# A nanobody against a cytochrome b5 domain

The target is a cytochrome b5 domain-containing protein from Cyclobacterium.

Target sequence: MITISKNQLALRNGQDKPEIWIAFQGKIYDLAGSRLWKSGRHYEHWAGQDLTEELKSAPHTAHVFDKFEPIGYLK

Starting nanobody, numbered sequentially along the chain: EVQLQASGGGLVQAGGSLRLSCAASGRSINDDIIAWFRQAPGKEREFVTAIIWSDGSASYTDSVKGRFTISRDNAKNTVYLEMNSLKPEDTAVYYCATLELDPGTLFIYPEDMDYWGQGTQVTVSS

Predicted complex (target, then binder):
């Protein structure tokens, strides 16, 4: 398990670095295997950031994170 | 390779209840999200609710919370939508759809769905 800063997470947006990572409720998830997140983007949603609040205002299921293990934590 | 059959729509008075069914056939849906969308005349298709098949966990749009309940019957490969306290604004064609679950499946949009059922009309009169 890794622990990274918000600035380090911001680079893992599929463009600055090839990794496609997001944070949700302090946990970091790797989206590289997702067929929905092309080059770090899914619709208006961007990787490399904490999506906790954005999820509240969009059609969503946060239960997906119950099925997959985080790779780390946000400082 | 998933076929979905939605049924159970009808005409009901405000305050009434309906149960919609979405029967799945073809390949296994064990790794899928099954979602209900609805489309009222002149409006875009909008998210109503979703269930993760494997564990039954569910999410709802705010306007139906406390009134609608999604569930599944593993033996029948069927998802149910129990709609209670129906309002005229619930009038729409209701569609079920499936999407294969992956770590990025946190936002639920109609354009991402893999398979769609036919719609079933729900009409709520005042």
């Amino acid at each position: 398990m890794i622990t990274i800063s918000k600035n380090q997470l911001a680079l893992r947006n599929g463009q600055d670095k090839p990794e496609i990572w997001i944070a949700f409720q302090g946990k970091i998830y790797d989206l590289a295997g997702s067929r929905l997140w092309k080059s770090g983007r899914h619709y208006e949603h961007w990787a490399g950031q904490d999506l906790t609040e954005e999820l509240k205002s969009a059609p969503h299921t946060a239960h997906v994170f119950d099925k997959f293990e985080p790779i780390g934590y946000l400082k | 390779e998933v076929q979905l059959q939605a049924s159970g729509g009808g005409l009901v008075q405000a305050g009434g209840s309906l149960r919609l069914s979405c029967a799945a056939s073809g390949r296994s849906i064990n790794d899928d999200i099954i979602a209900w969308f609805r489309q009222a005349p002149g409006k875009e298709r909008e998210f109503v609710t979703a269930i993760i098949w494997s564990d039954g966990s569910a999410s709802y749009t705010d306007s139906v919370k406390g009134r609608f309940t999604i569930s599944r019957d593993n033996a029948k490969n069927t998802v149910y939508l129990e709609m209670n306290s129906l309002k005229p604004e619930d009038t729409a064609v209701y569609y079920c759809a499936t999407l294969e679950l992956d770590p990025g499946t946190l936002f639920i949009y109609p354009e991402d769905m893999d398979y769609w059922g036919q719609g079933t009309q729900v009409t709520v009169s005042s």

Every structure and binding effect described here is a computational prediction, not a measurement.

## The middle of CDR3

The first trial makes the binder edits p.Trp53Phe and p.Thr105Ser, and predicted engagement of the target persists essentially unchanged. Neither aromatic residue at CDR2 position 53 makes steady contact. In CDR3, Thr105 rests against target Leu36, while the smaller serine only grazes Leu36, Thr61 and Val64, suggesting that the threonine methyl matters little. The starting design remains the reference, the best design so far.

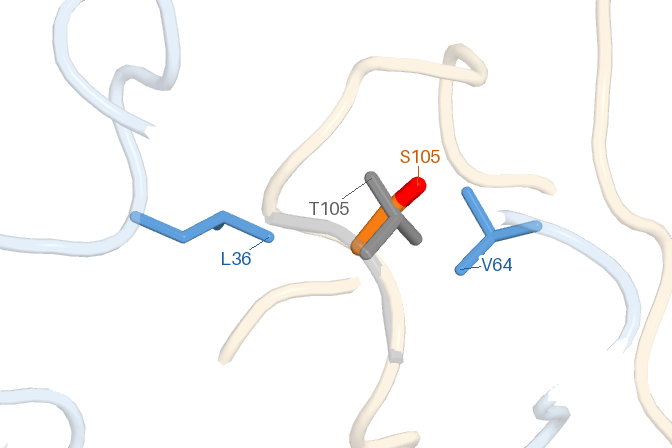
The p.Thr105Ser edit beside target Leu36 and Val64, with the old side chain gray, the new one orange and target residues blue. Each close-up shows one of several predicted models, with close polar atoms joined by dashes; the description keeps to bonds found in a majority of the models.

Next comes the variant with p.Pro103Phe and p.Thr105Tyr, whose predicted binding is weaker than that of the reference. Phe103 extends proline's contact with target Phe68 to Tyr29 and Leu31, and Tyr105 adds target His60. However, binder Ser59 loses target Thr61, and binder Leu101 loses Val64. The larger rings may gain their contacts by displacing others, and neither is kept.

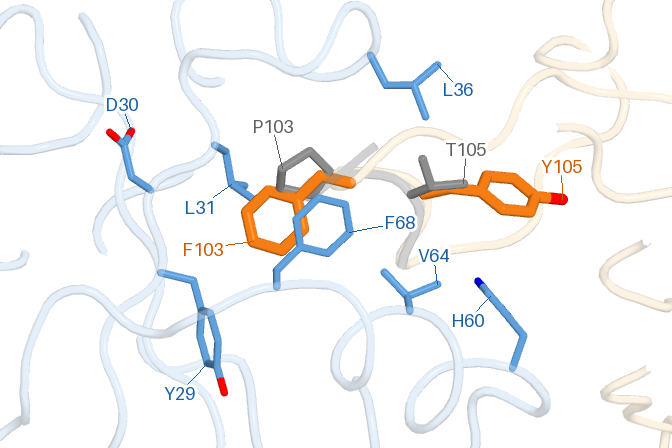
The p.Pro103Phe and p.Thr105Tyr edits amid target Tyr29, Leu31, Leu36, His60 and Phe68.

For p.Phe107Thr, predicted binding deteriorates sharply. The binder's phenylalanine lies against target Trp37, His45, Glu54, Leu55 and Ala58, whereas the threonine variant cannot be placed with confidence. A small, polar side chain presumably cannot fill the space of the ring, so Phe107 stays.

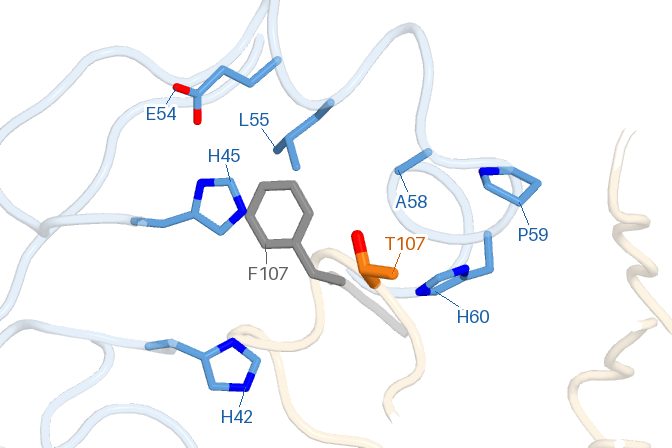
The p.Phe107Thr edit near target His45, Glu54, Leu55 and Ala58.

## CDR2 and the polar contacts of CDR3

With p.Ser54Asn and p.Ala58Phe introduced, predicted affinity holds steady. Asn54 preserves serine's hydrogen bond to target Lys67. Phe58 merely brushes target His63, with which alanine made a backbone hydrogen bond, and binder Ser59 moves its bond from target Thr61 to the His60 backbone. This edge seems to tolerate some rearrangement, but the reference stands.

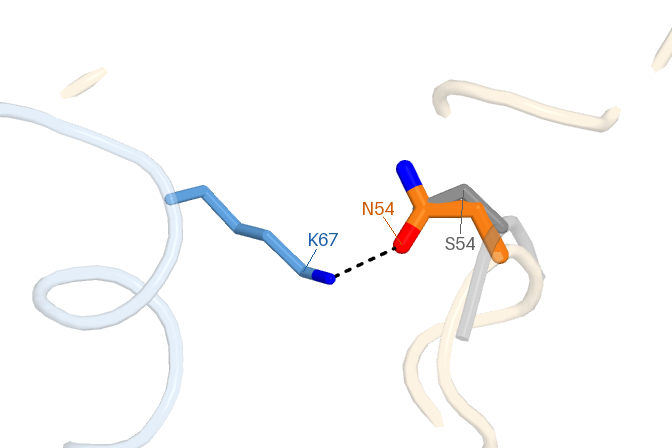
The p.Ser54Asn edit beside target Lys67.

Engagement by the variant carrying p.Ser59His and p.Asp112His is predicted to wane greatly, and its position on the target is uncertain. In the reference, binder Ser59 hydrogen-bonds to target Thr61, while binder Asp112 bonds to His42 and touches Leu36 and Tyr43. A bulkier imidazole might disrupt either site. Both edits are dropped.

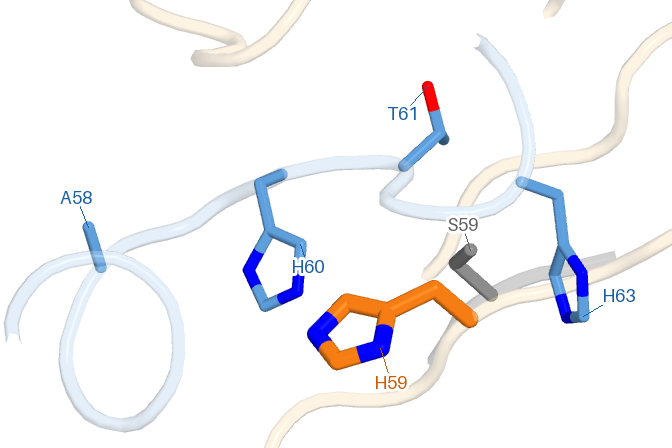
The p.Ser59His edit near target His60, Thr61 and His63.

The next trial pairs p.Asp102Ser with p.Asp112Tyr, and modelled binding is weaker than that of the reference, again without a reliable pose. Binder Asp102 normally hydrogen-bonds to target Ser34 and the Arg35 backbone. Removing both carboxylates plausibly loosens the polar fastenings of CDR3, though their separate shares are unknown. The aspartates stay.

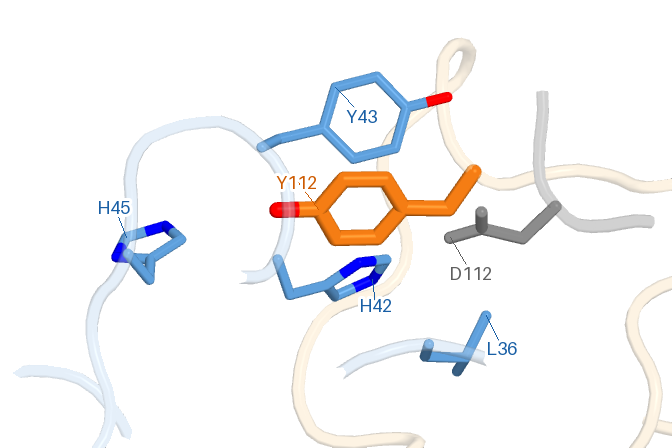
The p.Asp112Tyr edit near target Leu36, His42, Tyr43 and His45.

For p.Ser57Asn, predicted binding is essentially unchanged. Serine and asparagine both lie against target His63, so this binder position appears to accept either small polar residue. The edit is not adopted.

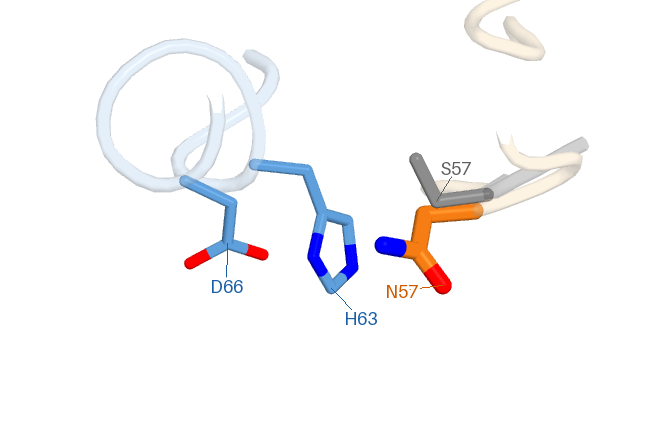
The p.Ser57Asn edit beside target His63 and Asp66.

With p.Thr105Ser and p.Glu111Arg introduced, predicted affinity rises. Ser105 again trades threonine's packing on target Leu36 for glancing contacts. Arg111 only skims target Tyr43, to which glutamate was hydrogen-bonded, while binder Asp112 gains packing on His42. These contacts do not readily explain the gain. The earlier neutral result with Ser105 hints at the charge reversal, but neither edit is tested alone. Both enter the new reference.

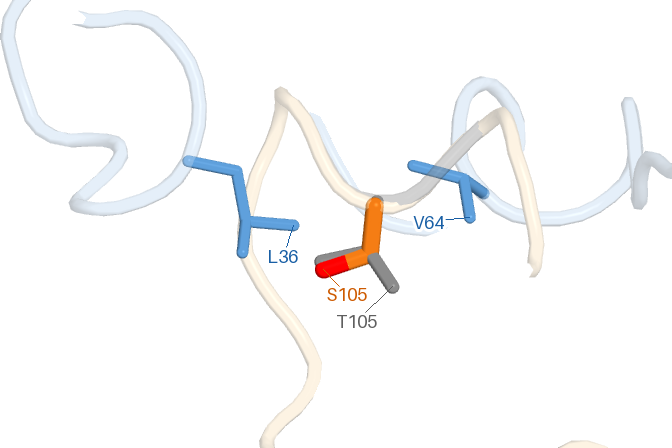
The p.Thr105Ser edit beside target Leu36 and Val64.

Engagement by the variant with p.Ser54Phe and p.Asp102Glu is predicted to wane. Phe54 touches target Lys67 but cannot replace serine's hydrogen bond. The longer Glu102 keeps the bond to target Ser34 and misses the Arg35 backbone. Binder Asp55 also loses its salt bridge to Lys67 and approaches target Asp66, a like charge. These polar losses probably outweigh the new packing, and the pair is discarded.

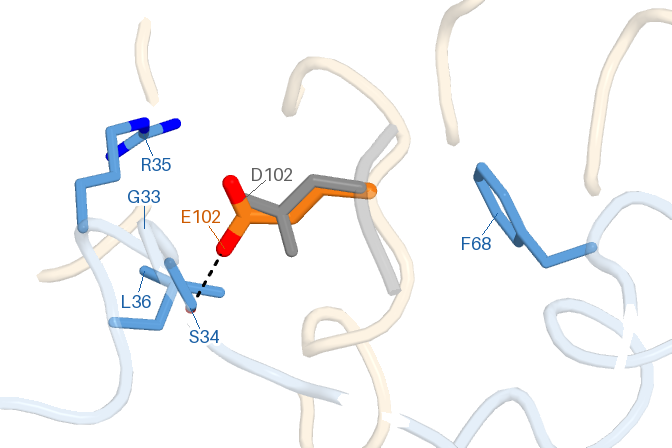
The p.Asp102Glu edit beside target Ser34, Arg35 and Leu36.

## The surface around target His45

The next variant carries p.Ile108Val and p.Tyr109Trp, and its predicted binding is much weaker than that of the reference. Val108 preserves isoleucine's backbone bond to target Pro59 and its contacts with His60 and Thr61. Trp109 covers target Tyr43, His45 and Pro59 as tyrosine does and adds His42, but loses the hydrogen bond to His45. That bond is a plausible cause, although the valine cannot be cleared. Neither edit is kept.

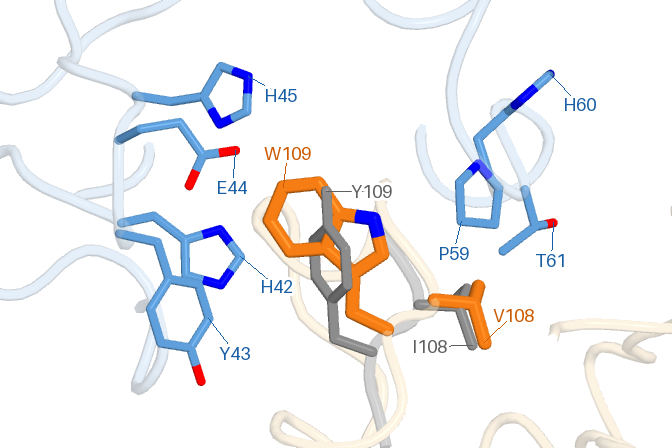
The p.Tyr109Trp and p.Ile108Val edits near target His42, Tyr43, His45, Pro59 and Thr61.

For the variant with p.Tyr109Phe and p.Asp112Asn, predicted binding deteriorates steeply, and no dependable pose emerges. Phenylalanine lacks the hydroxyl that suits target His45, and asparagine removes the charge beside target His42. Since the shapes change little, polar chemistry probably matters at one or both sites. The reference is retained.

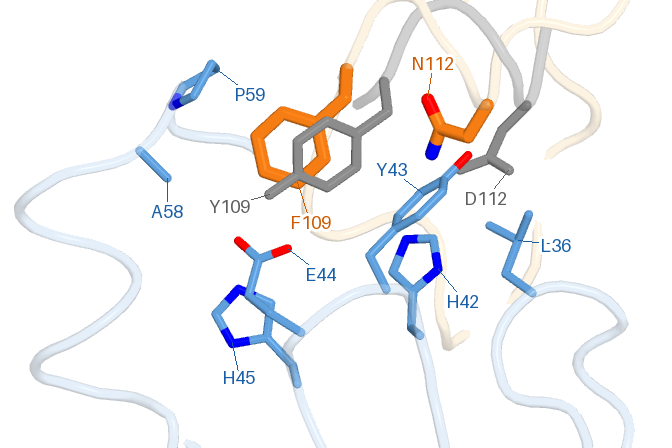
The p.Tyr109Phe and p.Asp112Asn edits near target His42, Tyr43 and His45.

With p.Glu100Gln and p.Phe107Leu introduced, predicted affinity falls. In the reference, binder Glu100 forms a salt bridge with target Arg35, which neutral glutamine cannot make. Leu107 keeps target Trp37, His45 and Leu55 and adds His42, but gives up phenylalanine's contacts with Leu51 and Ala58. Either lost charge pairing or reduced filling could account for the decline, and both edits are set aside.

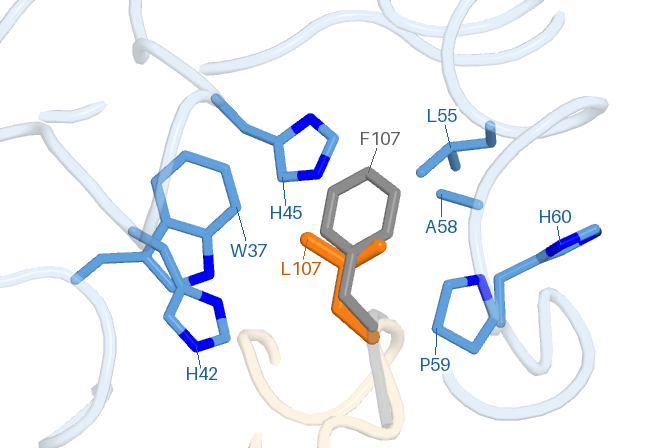
The p.Phe107Leu edit amid target Trp37, His42, His45, Leu55 and Ala58.

## Around target Thr61 and Leu55

Engagement by the variant with p.Ser54Val and p.Ser59Ile is predicted to wane. Both edits remove CDR2 hydroxyls that hydrogen-bond to the target. Val54 scarcely reaches target Lys67, while Ile59 lies against target His60, Thr61 and Ala62 without serine's bond to Thr61. Binder Ser57 and Ala58 also lose target His63. Hydrophobic packing seems a poor substitute here, so the serines stay.

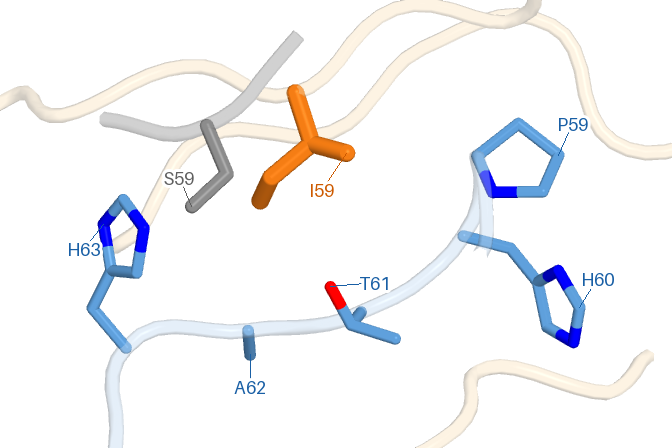
The p.Ser59Ile edit beside target His60, Thr61 and Ala62.

The following trial tests p.Phe107Val, whose predicted binding is weaker than that of the reference. Valine touches target His45, Leu55 and Pro59 and gains a backbone hydrogen bond with His42, but loses Trp37, Leu51 and Ala58. Together with the threonine and leucine variants, this suggests that the site needs a large hydrophobic ring. Phe107 is kept.

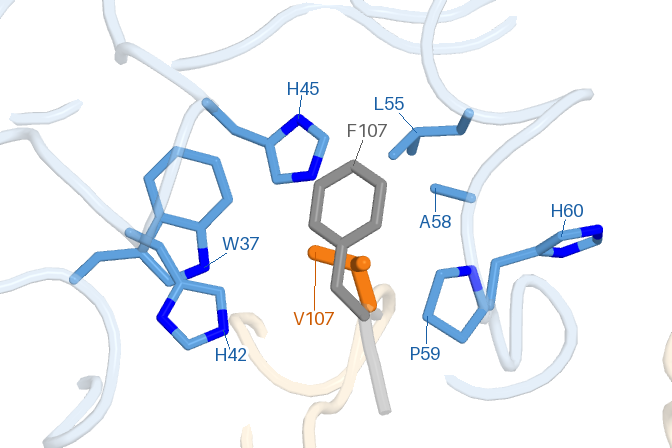
The p.Phe107Val edit near target Trp37, His42, His45, Leu55 and Pro59.

For p.Leu106Phe, predicted binding improves greatly. The binder's leucine contacts target Trp37, Leu55 and Phe65 and makes a backbone hydrogen bond with Thr61. Phenylalanine keeps all of these and also reaches target Ile22, Leu31, Leu51 and Val64. The ring appears to fill a hydrophobic pocket that leucine only partly occupies, without disturbing the backbone pairing. This variant becomes the reference.

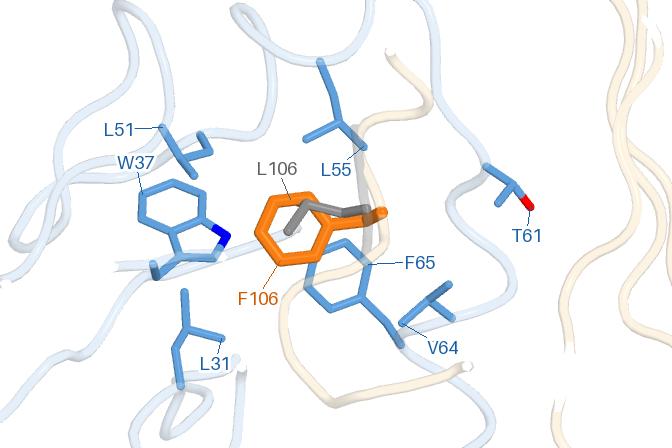
The p.Leu106Phe edit amid target Leu31, Trp37, Leu51, Leu55, Val64 and Phe65.

## CDR3 positions 102 to 106 and their surroundings

With p.Asp102Gln and p.Pro103Trp introduced, predicted affinity falls sharply. Gln102 touches target Leu36 but forfeits aspartate's hydrogen bonds to Ser34 and the Arg35 backbone. Trp103 keeps proline's contacts with target Leu31 and Phe68, loses Gly33 and adds a backbone bond with Ser34. Binder Glu100 also loses its salt bridge to Arg35. The compact original pair probably fits this target loop better, and it is retained.

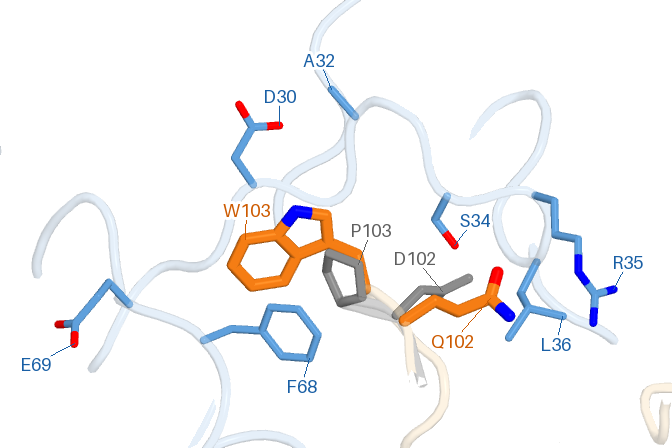
The p.Pro103Trp and p.Asp102Gln edits near target Ser34, Arg35, Leu36 and Phe68.

Engagement by the variant with p.Phe106Glu and p.Asp112Ser is predicted to wane markedly. Glu106 keeps the backbone bond with target Thr61 and adds a bond to the Val64 backbone, but abandons Ile22, Leu31, Trp37 and Leu51. Ser112 loses aspartate's hydrogen bond to target His42. Burying a carboxylate among hydrophobic residues is probably costly, though both edits may contribute. Neither is carried forward.

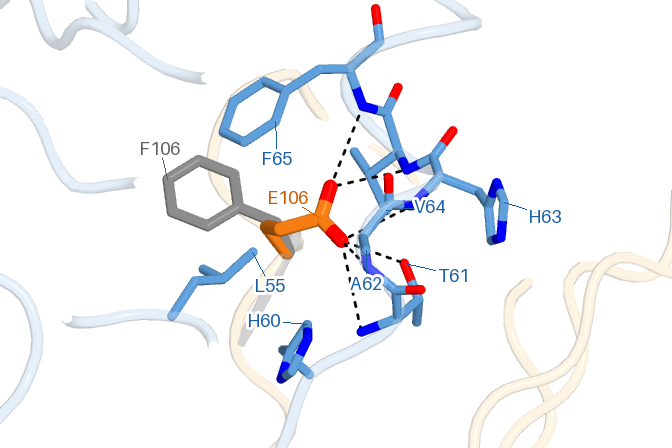
The p.Phe106Glu edit near target Leu55, Thr61, Val64 and Phe65.

The next variant combines p.Ser57Tyr and p.Ser105Ile, and its predicted binding is far weaker than that of the reference. Tyr57 extends serine's contact with target His63 to His60, and Ile105 packs against target Leu36, which serine only grazes. Meanwhile, binder Ser54 loses its hydrogen bond to target Lys67, and binder Ala58 its bond to His63. The added bulk may push CDR2 out of position. The reference stands.

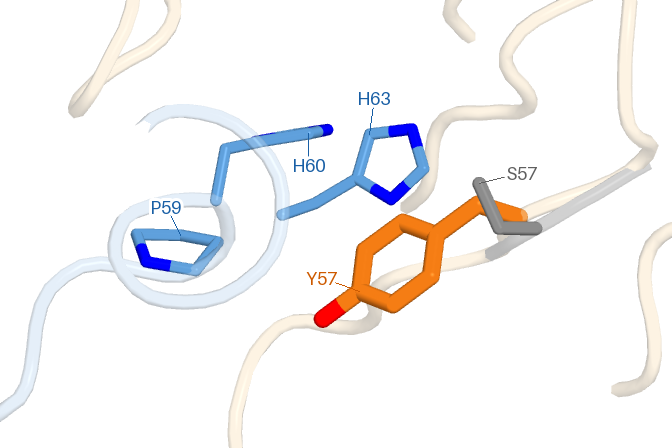
The p.Ser57Tyr edit near target Pro59, His60 and His63, with the old binder laid onto the new pose.

## The whole interface

The best design carries p.Thr105Ser, p.Leu106Phe and p.Glu111Arg. Its predicted binding is far stronger than that of the starting nanobody, and its interface is modelled with confidence.

Final sequence: EVQLQASGGGLVQAGGSLRLSCAASGRSINDDIIAWFRQAPGKEREFVTAIIWSDGSASYTDSVKGRFTISRDNAKNTVYLEMNSLKPEDTAVYYCATLELDPGSFFIYPRDMDYWGQGTQVTVSS

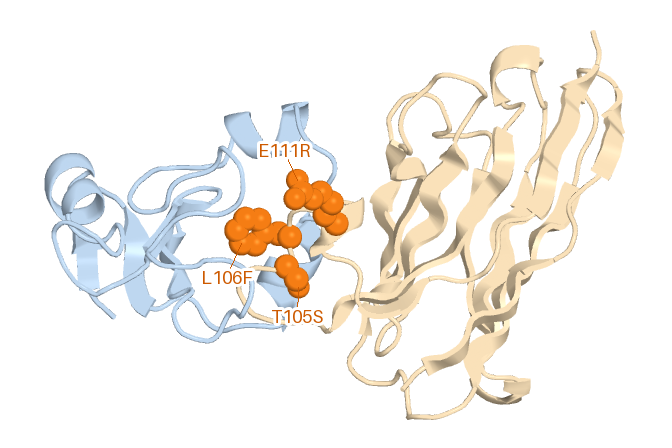
The final complex, with the target pale blue, the binder pale orange and side chains that differ from the start as orange spheres.

The predictions favor a CDR3 anchored by adjacent phenylalanines. Binder Phe106 fills the pocket lined by target Ile22, Leu31, Trp37, Leu51, Leu55, Val64 and Phe65, while Phe107 lies against Trp37, His45, Leu55 and Ala58. Backbone hydrogen bonds from binder residues 106 and 108 to target Thr61 and Pro59 secure the loop.

Around this core, they favor polar side chains of the original length and charge, although the evidence comes from paired edits. Binder Asp102 meets target Ser34 and the Arg35 backbone, Glu100 and Asp114 pair with Arg35, Tyr109 bonds to His45, and Asp112 bonds to His42. In CDR2, serine or asparagine at 54 and aspartate at 55 suit target Lys67, and Ser59 suits Thr61. Binder Ser105 and Arg111 are favored as a pair, for reasons that remain unclear.

The predictions disfavor smaller side chains at binder positions 106 and 107, charge in the hydrophobic pocket, and replacement of Tyr109, Asp102 or Asp112. Variants with added bulk at 103 or 105, or with hydrophobic residues at 54 or 59, also fare worse. Extra size pays most clearly where a hydrophobic pocket has room for it and the surrounding hydrogen bonds survive.